Scientist: The target is a microcompartments protein from Ignavibacterium, possibly one domain of it: MLKQSLGIIETNSLSSAVEIAHLMVDKFEVSLANVRQLLNGYTTVFIKGELGAVQQAIDFGAGHCNEKNSLVAKSVIAMPHDELFNFIEGEKDE

The starting nanobody is: QVQLQESGGGLVQPGSSLRLSCAASGFTSDADTQHWVRQAPGKGPEWVSIIIGLSGIINYATSVKGRFSISRDNPSKTLYLQMNSLRPEDSAVYYCARHPAYVGPGPYPPAGIEYRGQGTQVTVSS

Here is the predicted structure of the unmutated complex.
């Protein structure tokens, strides 16, 4: 059984983040884990899935954001601890 | 290549505080995701805390929430863990880890690389 990998794209544009969240899930075998809009002006998109799919989706989404000058950073955590997913997906304002 | 060096561990009594440091050398990004993991003898590794990306989203494992505080100083490439109200179950080797972030459109490396230091021992006992 393969553990899920975590993909992260940070943007400075809410509209880009929402757009790539839809596009990555539509085009790749990944799921949206969360989208977090932060007070510092960043919006961060979290996706999950098999490592290869996550890497491809992140490259696609980051490329899209870069063309719109909204990309801040991208990264992949191949083997995140399970508790990290609980934080990213399930905890709201608690 | 990135090298990480933890420091600040030691032998302390229950209820004490310690501050761990993790200094990075080599090429790093301010947007790297950084975290602390600990491993006690005979146990598997346990995630402790994380700072995600340049935005700095922070969280903690439930076992340390309210007692530990993660922070970083990007100009000095240093990650910190402030540990308060230490308990014997906090005894472990503490490791920092760093996941590279990339700011350009080029492909992300296929393996999702993680760098980890050699660890610093924390022992809490009376």

Numbering each chain sequentially, how does the binder sit?

Colleague: All structures and binding outcomes here are computed, and none is measured. In CDR2, binder L54 and S55 hydrogen-bond to target E10, while I52 and I57 rest on target F46. CDR3 follows the target's K74 to I77 strand, with binder Y102 pairing backbones with K74. Framework W47 lies against target H81 and E83.

Scientist: What does the binder substitution N59→Y do?

Colleague: It is predicted to be helpful, and this design becomes the parent for the next step. Asparagine touches only target F87. Tyrosine also reaches L84 and I88 and hydrogen-bonds to R36, so its ring probably covers this hydrophobic patch better.

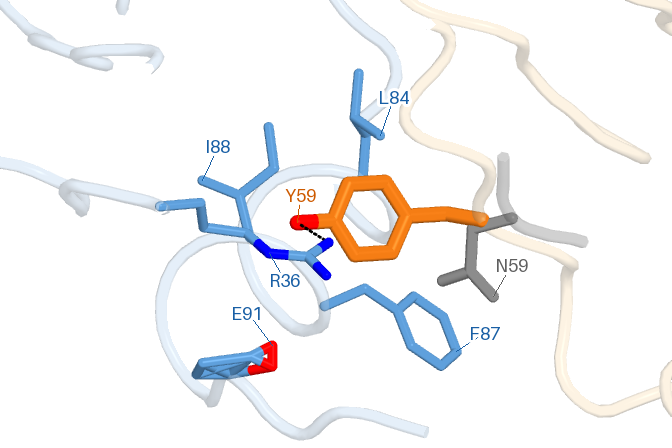
N59→Y, old side chain gray and new orange, with target R36, L84, F87 and I88 in blue. Only one of the repeated predictions is pictured each time, with dashes for its possible hydrogen bonds; the discussion ignores those that don't recur across predictions.

Scientist: And A101→K + Y108→F?

Colleague: The pair is predicted to be very harmful, so the parent stays. Lysine meets target A73, but brings positive charge near K74. Phenylalanine adds packing on target Q55 and I58 while losing tyrosine's hydrogen bond to the V76 backbone. Either substitution could be responsible.

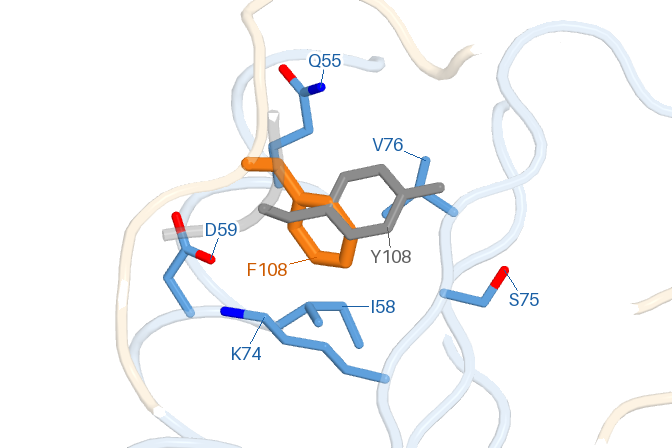
Y108→F with target Q55, I58, K74 and V76.

Scientist: What about H99→N + G104→N?

Colleague: This step is predicted to be helpful, and both carry forward. Binder position 99 still rests on target I77, while 104 loses its backbone hydrogen bond to target K74. These contacts don't explain the gain.

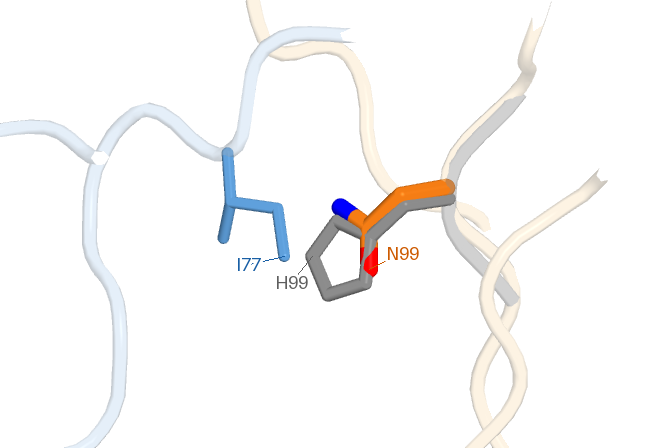
H99→N beside target I77.

Scientist: How does L54→M + S55→M + Y108→I + P109→D fare?

Colleague: It is predicted to be helpful and becomes the parent. Both methionines keep backbone hydrogen bonds to target E10. Binder M54 lets go of target Y42, and M55 trades serine's other hydrogen bonds for packing on target L38. Binder I108 adds contact with target S75 and a backbone bond to D59, while position 109 remains peripheral. Better packing may contribute, but no substitution is isolated.

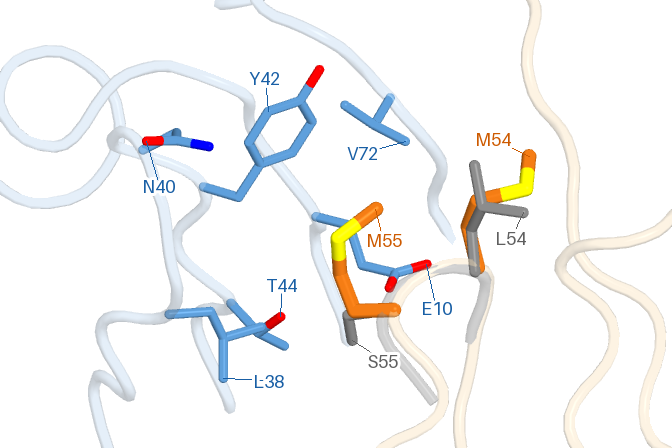
L54→M + S55→M with target E10, L38, Y42 and V72.

Scientist: And M55→S + Y59→N + N104→G + I108→Y?

Colleague: That is predicted to be very harmful. Serine regains its hydrogen bonds, but binder position 59 loses target L84, I88 and E91. Positions 104 and 108 lose the backbone bonds they make in this parent to target K74 and D59. The losses may add up.

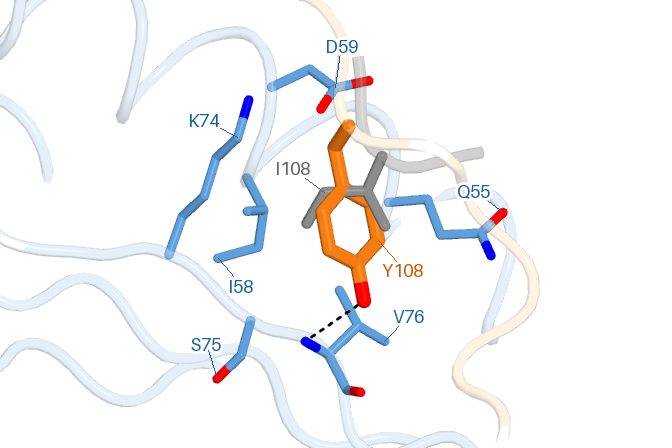
I108→Y with target D59, K74, S75 and V76.

Scientist: What happens with M54→I + Y59→E?

Colleague: Together they are predicted to be strongly harmful. Isoleucine keeps methionine's contacts. Glutamate forms a salt bridge with target R36, but abandons L84 and I88 and sits near negatively charged E91, making it the likelier cause.

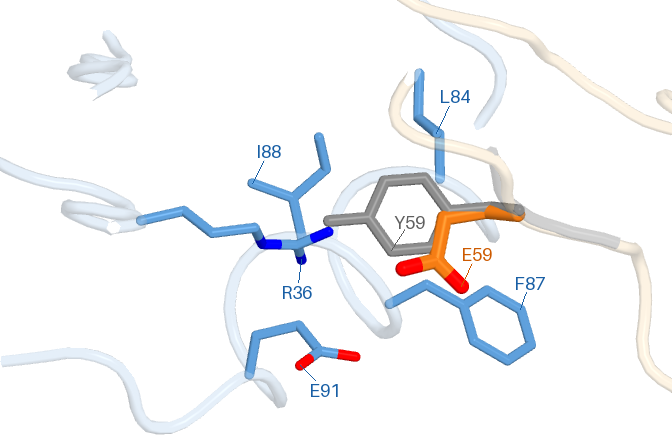
Y59→E with target R36, L84, F87, I88 and E91.

Scientist: And G53→R + I57→M?

Colleague: This combination is predicted to be very harmful. Where glycine only grazes target E10, arginine forms a salt bridge, and it also hydrogen-bonds to T44. However, binder M57 loses target T44, binder M54 loses target E10 and V72, and binder T33 leaves target I77. The added bulk may displace the loop.

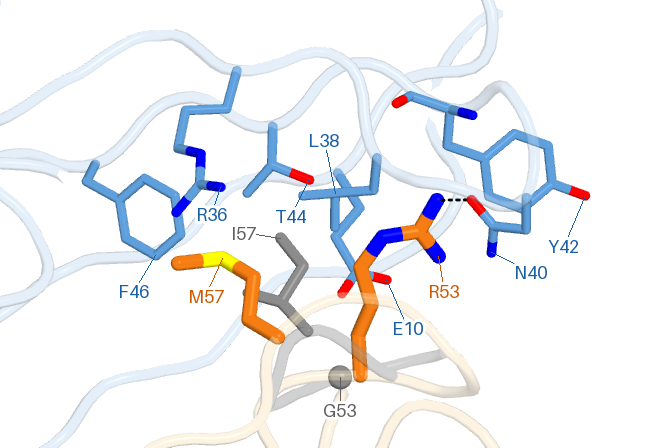
G53→R + I57→M with target E10, R36, L38, T44 and F46.

Scientist: What does G112→S do?

Colleague: It is predicted to be harmful. Glycine skims target V76, I77 and A78, and serine finds no lasting contact. Perhaps the loop needs glycine's backbone freedom.

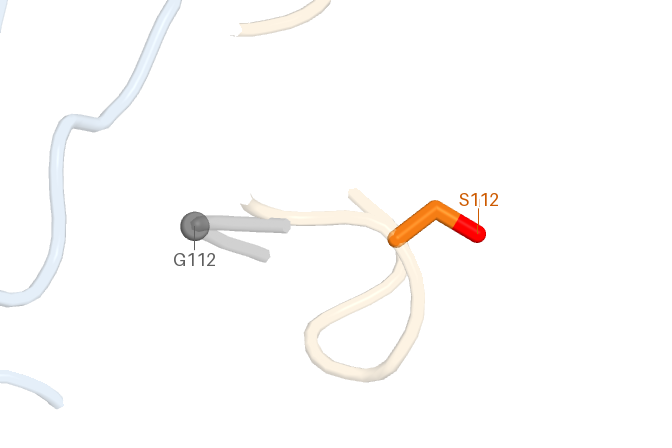
G112→S, with the old binder laid onto the new pose.

Scientist: And I57→F + G112→S?

Colleague: The pair is predicted to be harmful too. Phenylalanine touches target R36, L38, T44 and F46 just as isoleucine does, and serine again makes no steady contact. Since serine alone is unfavorable, the ring's own effect is unclear.

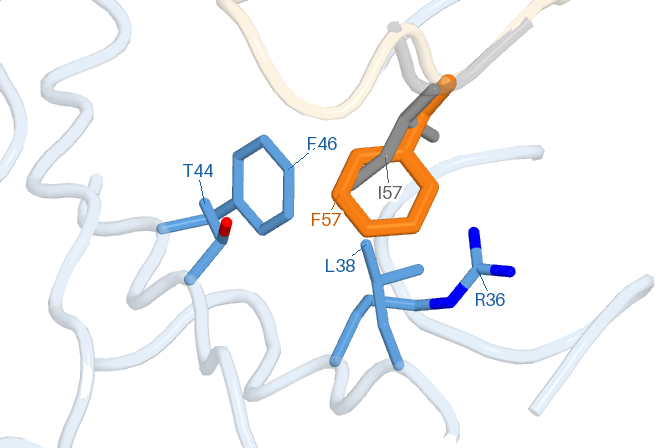
I57→F with target R36, L38, T44 and F46.

Scientist: What about Y59→N alone?

Colleague: Reverting is predicted to be harmful. Asparagine retains target F87 but loses L84, I88 and E91, supporting the idea that tyrosine's reach matters.

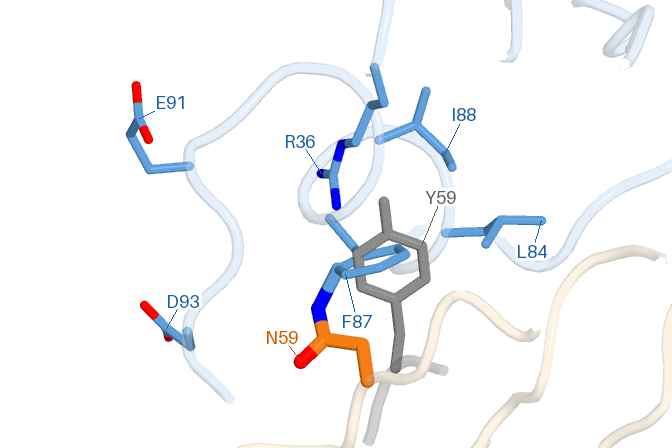
Y59→N with target L84, F87, I88 and E91.

Scientist: And I50→E + A101→V + G106→S + I108→V?

Colleague: These are predicted to be very harmful. The variant cannot be placed reliably, so its contacts are unknown. In the parent, binder I50 rests on target L84, and A101, G106 and I108 lie by target K74. Burying a charge against leucine could be costly, as could reshaping CDR3.

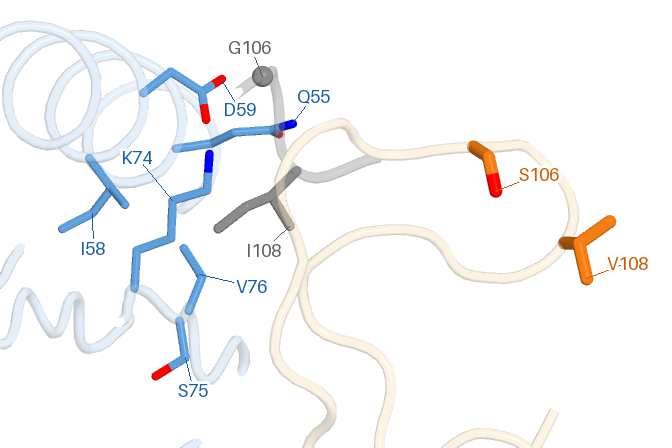
G106→S + I108→V laid onto the parent's pose, with target D59, K74 and S75.

Scientist: How about M54→R?

Colleague: It is predicted to be harmless but no improvement, so methionine stays. Arginine preserves the backbone bond to target E10 and the packing on V72, suggesting that side-chain identity matters less here.

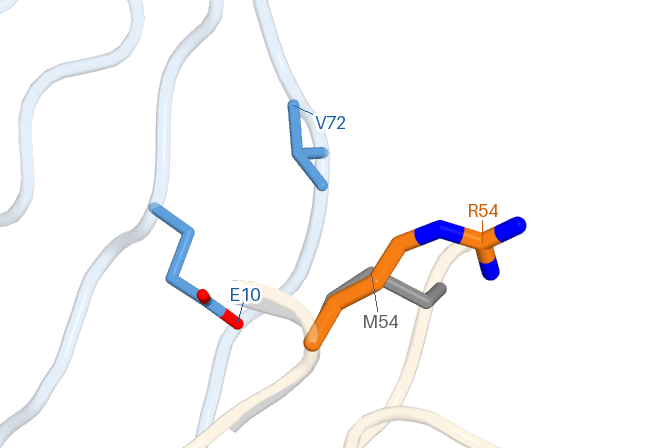
M54→R with target E10 and V72.

Scientist: And T33→F + H35→L?

Colleague: This CDR1 pair is predicted to be severely harmful, leaving no trustworthy binding arrangement. In the parent, T33 touches target I77 and H35 hydrogen-bonds to target H81. Leucine's side chain cannot make that bond, and phenylalanine may be too large.

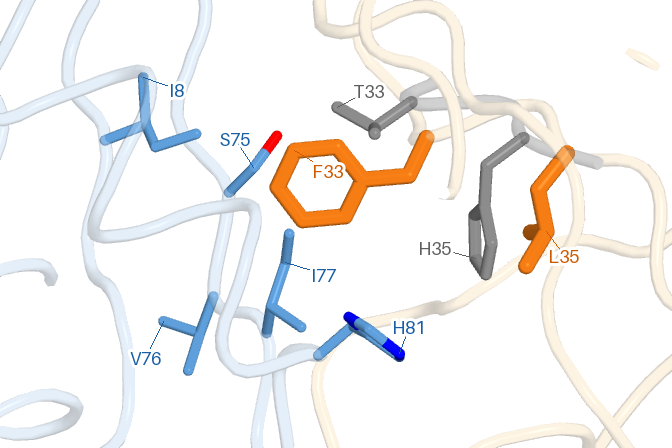
T33→F + H35→L with target I8, I77 and H81.

Scientist: What comes of Y59→N + P107→Y?

Colleague: It is predicted to be harmful. Binder position 107 goes from a glancing contact to a backbone bond with target K74. That apparently cannot offset position 59 retreating to target F87 alone, and binder W47 losing target L84 and F87.

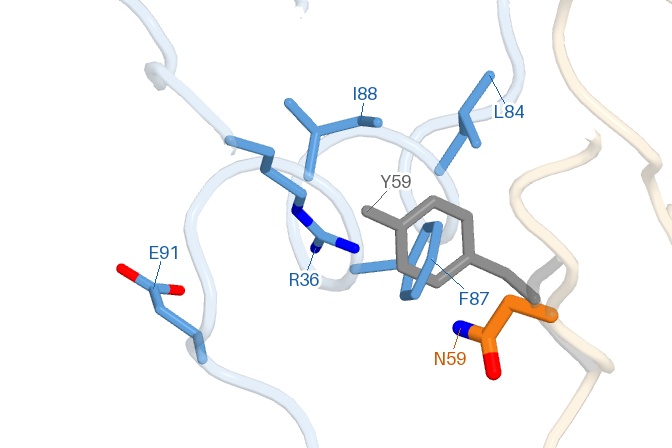
Y59→N with target R36, L84, F87 and I88.

Scientist: And N104→R?

Colleague: That is predicted to be harmless, with no gain, and is not kept. The backbone bond to target K74 gives way to faint contact with L71 and K74, so it seems dispensable.

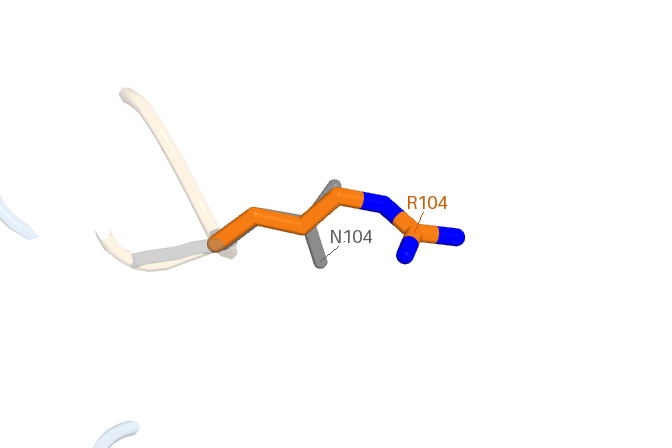
N104→R, with no target residue close enough to draw.

Scientist: What about N99→S + P100→K + N104→D + D109→N?

Colleague: The set is predicted to be harmful. Binder S99 scarcely reaches target I77, and D104 loses the bond to target K74, though binder P105 gains one. Positions 100 and 109 stay marginal. Looser packing or an altered loop shape could explain it.

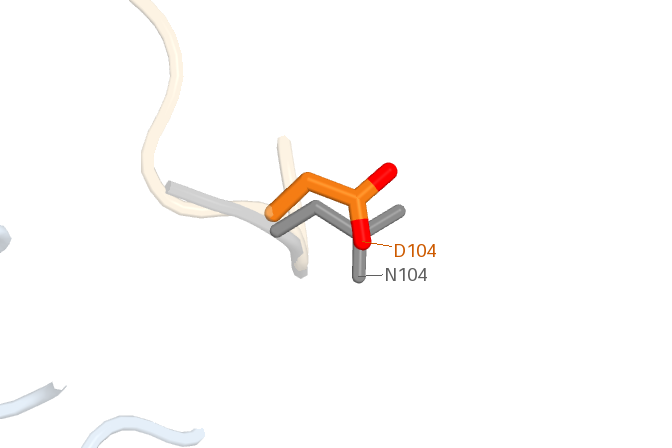
N104→D, with no target residue near enough to show.

Scientist: And Y59→N + I108→G?

Colleague: This step is predicted to be very harmful. Asparagine again keeps only target F87, and glycine loses isoleucine's contacts with target D59, K74 and S75. The drop exceeds that for Y59→N alone, suggesting that binder position 108 contributes too.

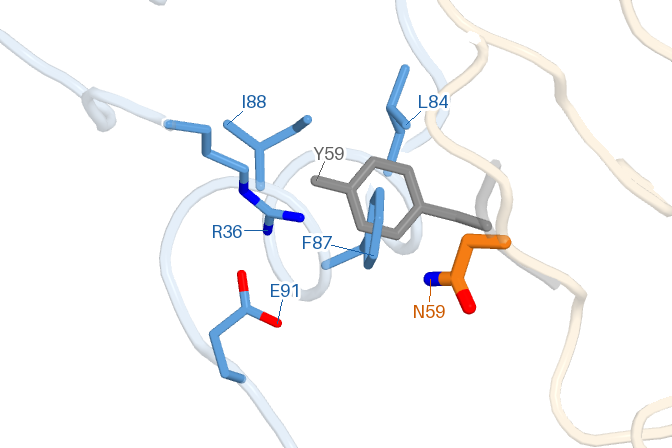
Y59→N beside target L84, F87, I88 and E91.

Scientist: Which design is best overall?

Colleague: The one carrying L54→M + S55→M + N59→Y + H99→N + G104→N + Y108→I + P109→D. It is predicted to be far better than the start, with a confidently modelled interface: QVQLQESGGGLVQPGSSLRLSCAASGFTSDADTQHWVRQAPGKGPEWVSIIIGMMGIIYYATSVKGRFSISRDNPSKTLYLQMNSLRPEDSAVYYCARNPAYVNPGPIDPAGIEYRGQGTQVTVSS

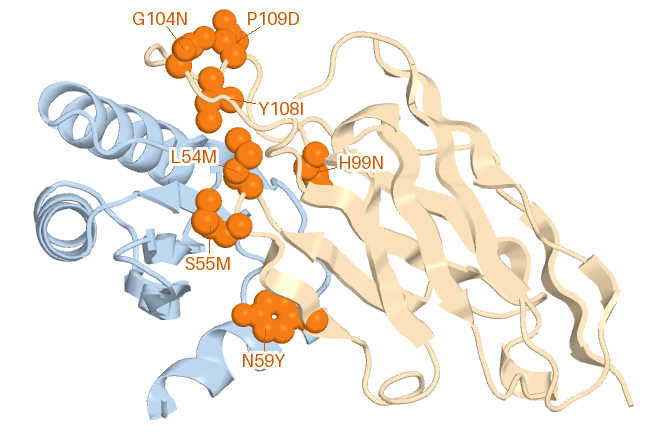
The final complex, target pale blue and binder pale orange, with side chains that differ from the start as orange spheres.

Scientist: So what does this target want from a binder?

Colleague: Most clearly, the predictions favor tyrosine at binder position 59, covering target L84, F87 and I88, over asparagine or glutamate. They favor hydrophobic CDR2 side chains at 50, 52, 55 and 57, with backbone bonds from 54 and 55 to target E10. In CDR3, they favor Y102, G106 and I108 lying against target K74, and glycine at 112. Support for M55 and I108 comes only from combined substitutions, while 54 and 104 each tolerate arginine.

With the same caution about combinations, the predictions argue against charge at binder 50 or 101, bulk at 53, glycine at 108, and replacing T33 and H35. A new salt bridge is not expected to pay when existing packing is lost along with it.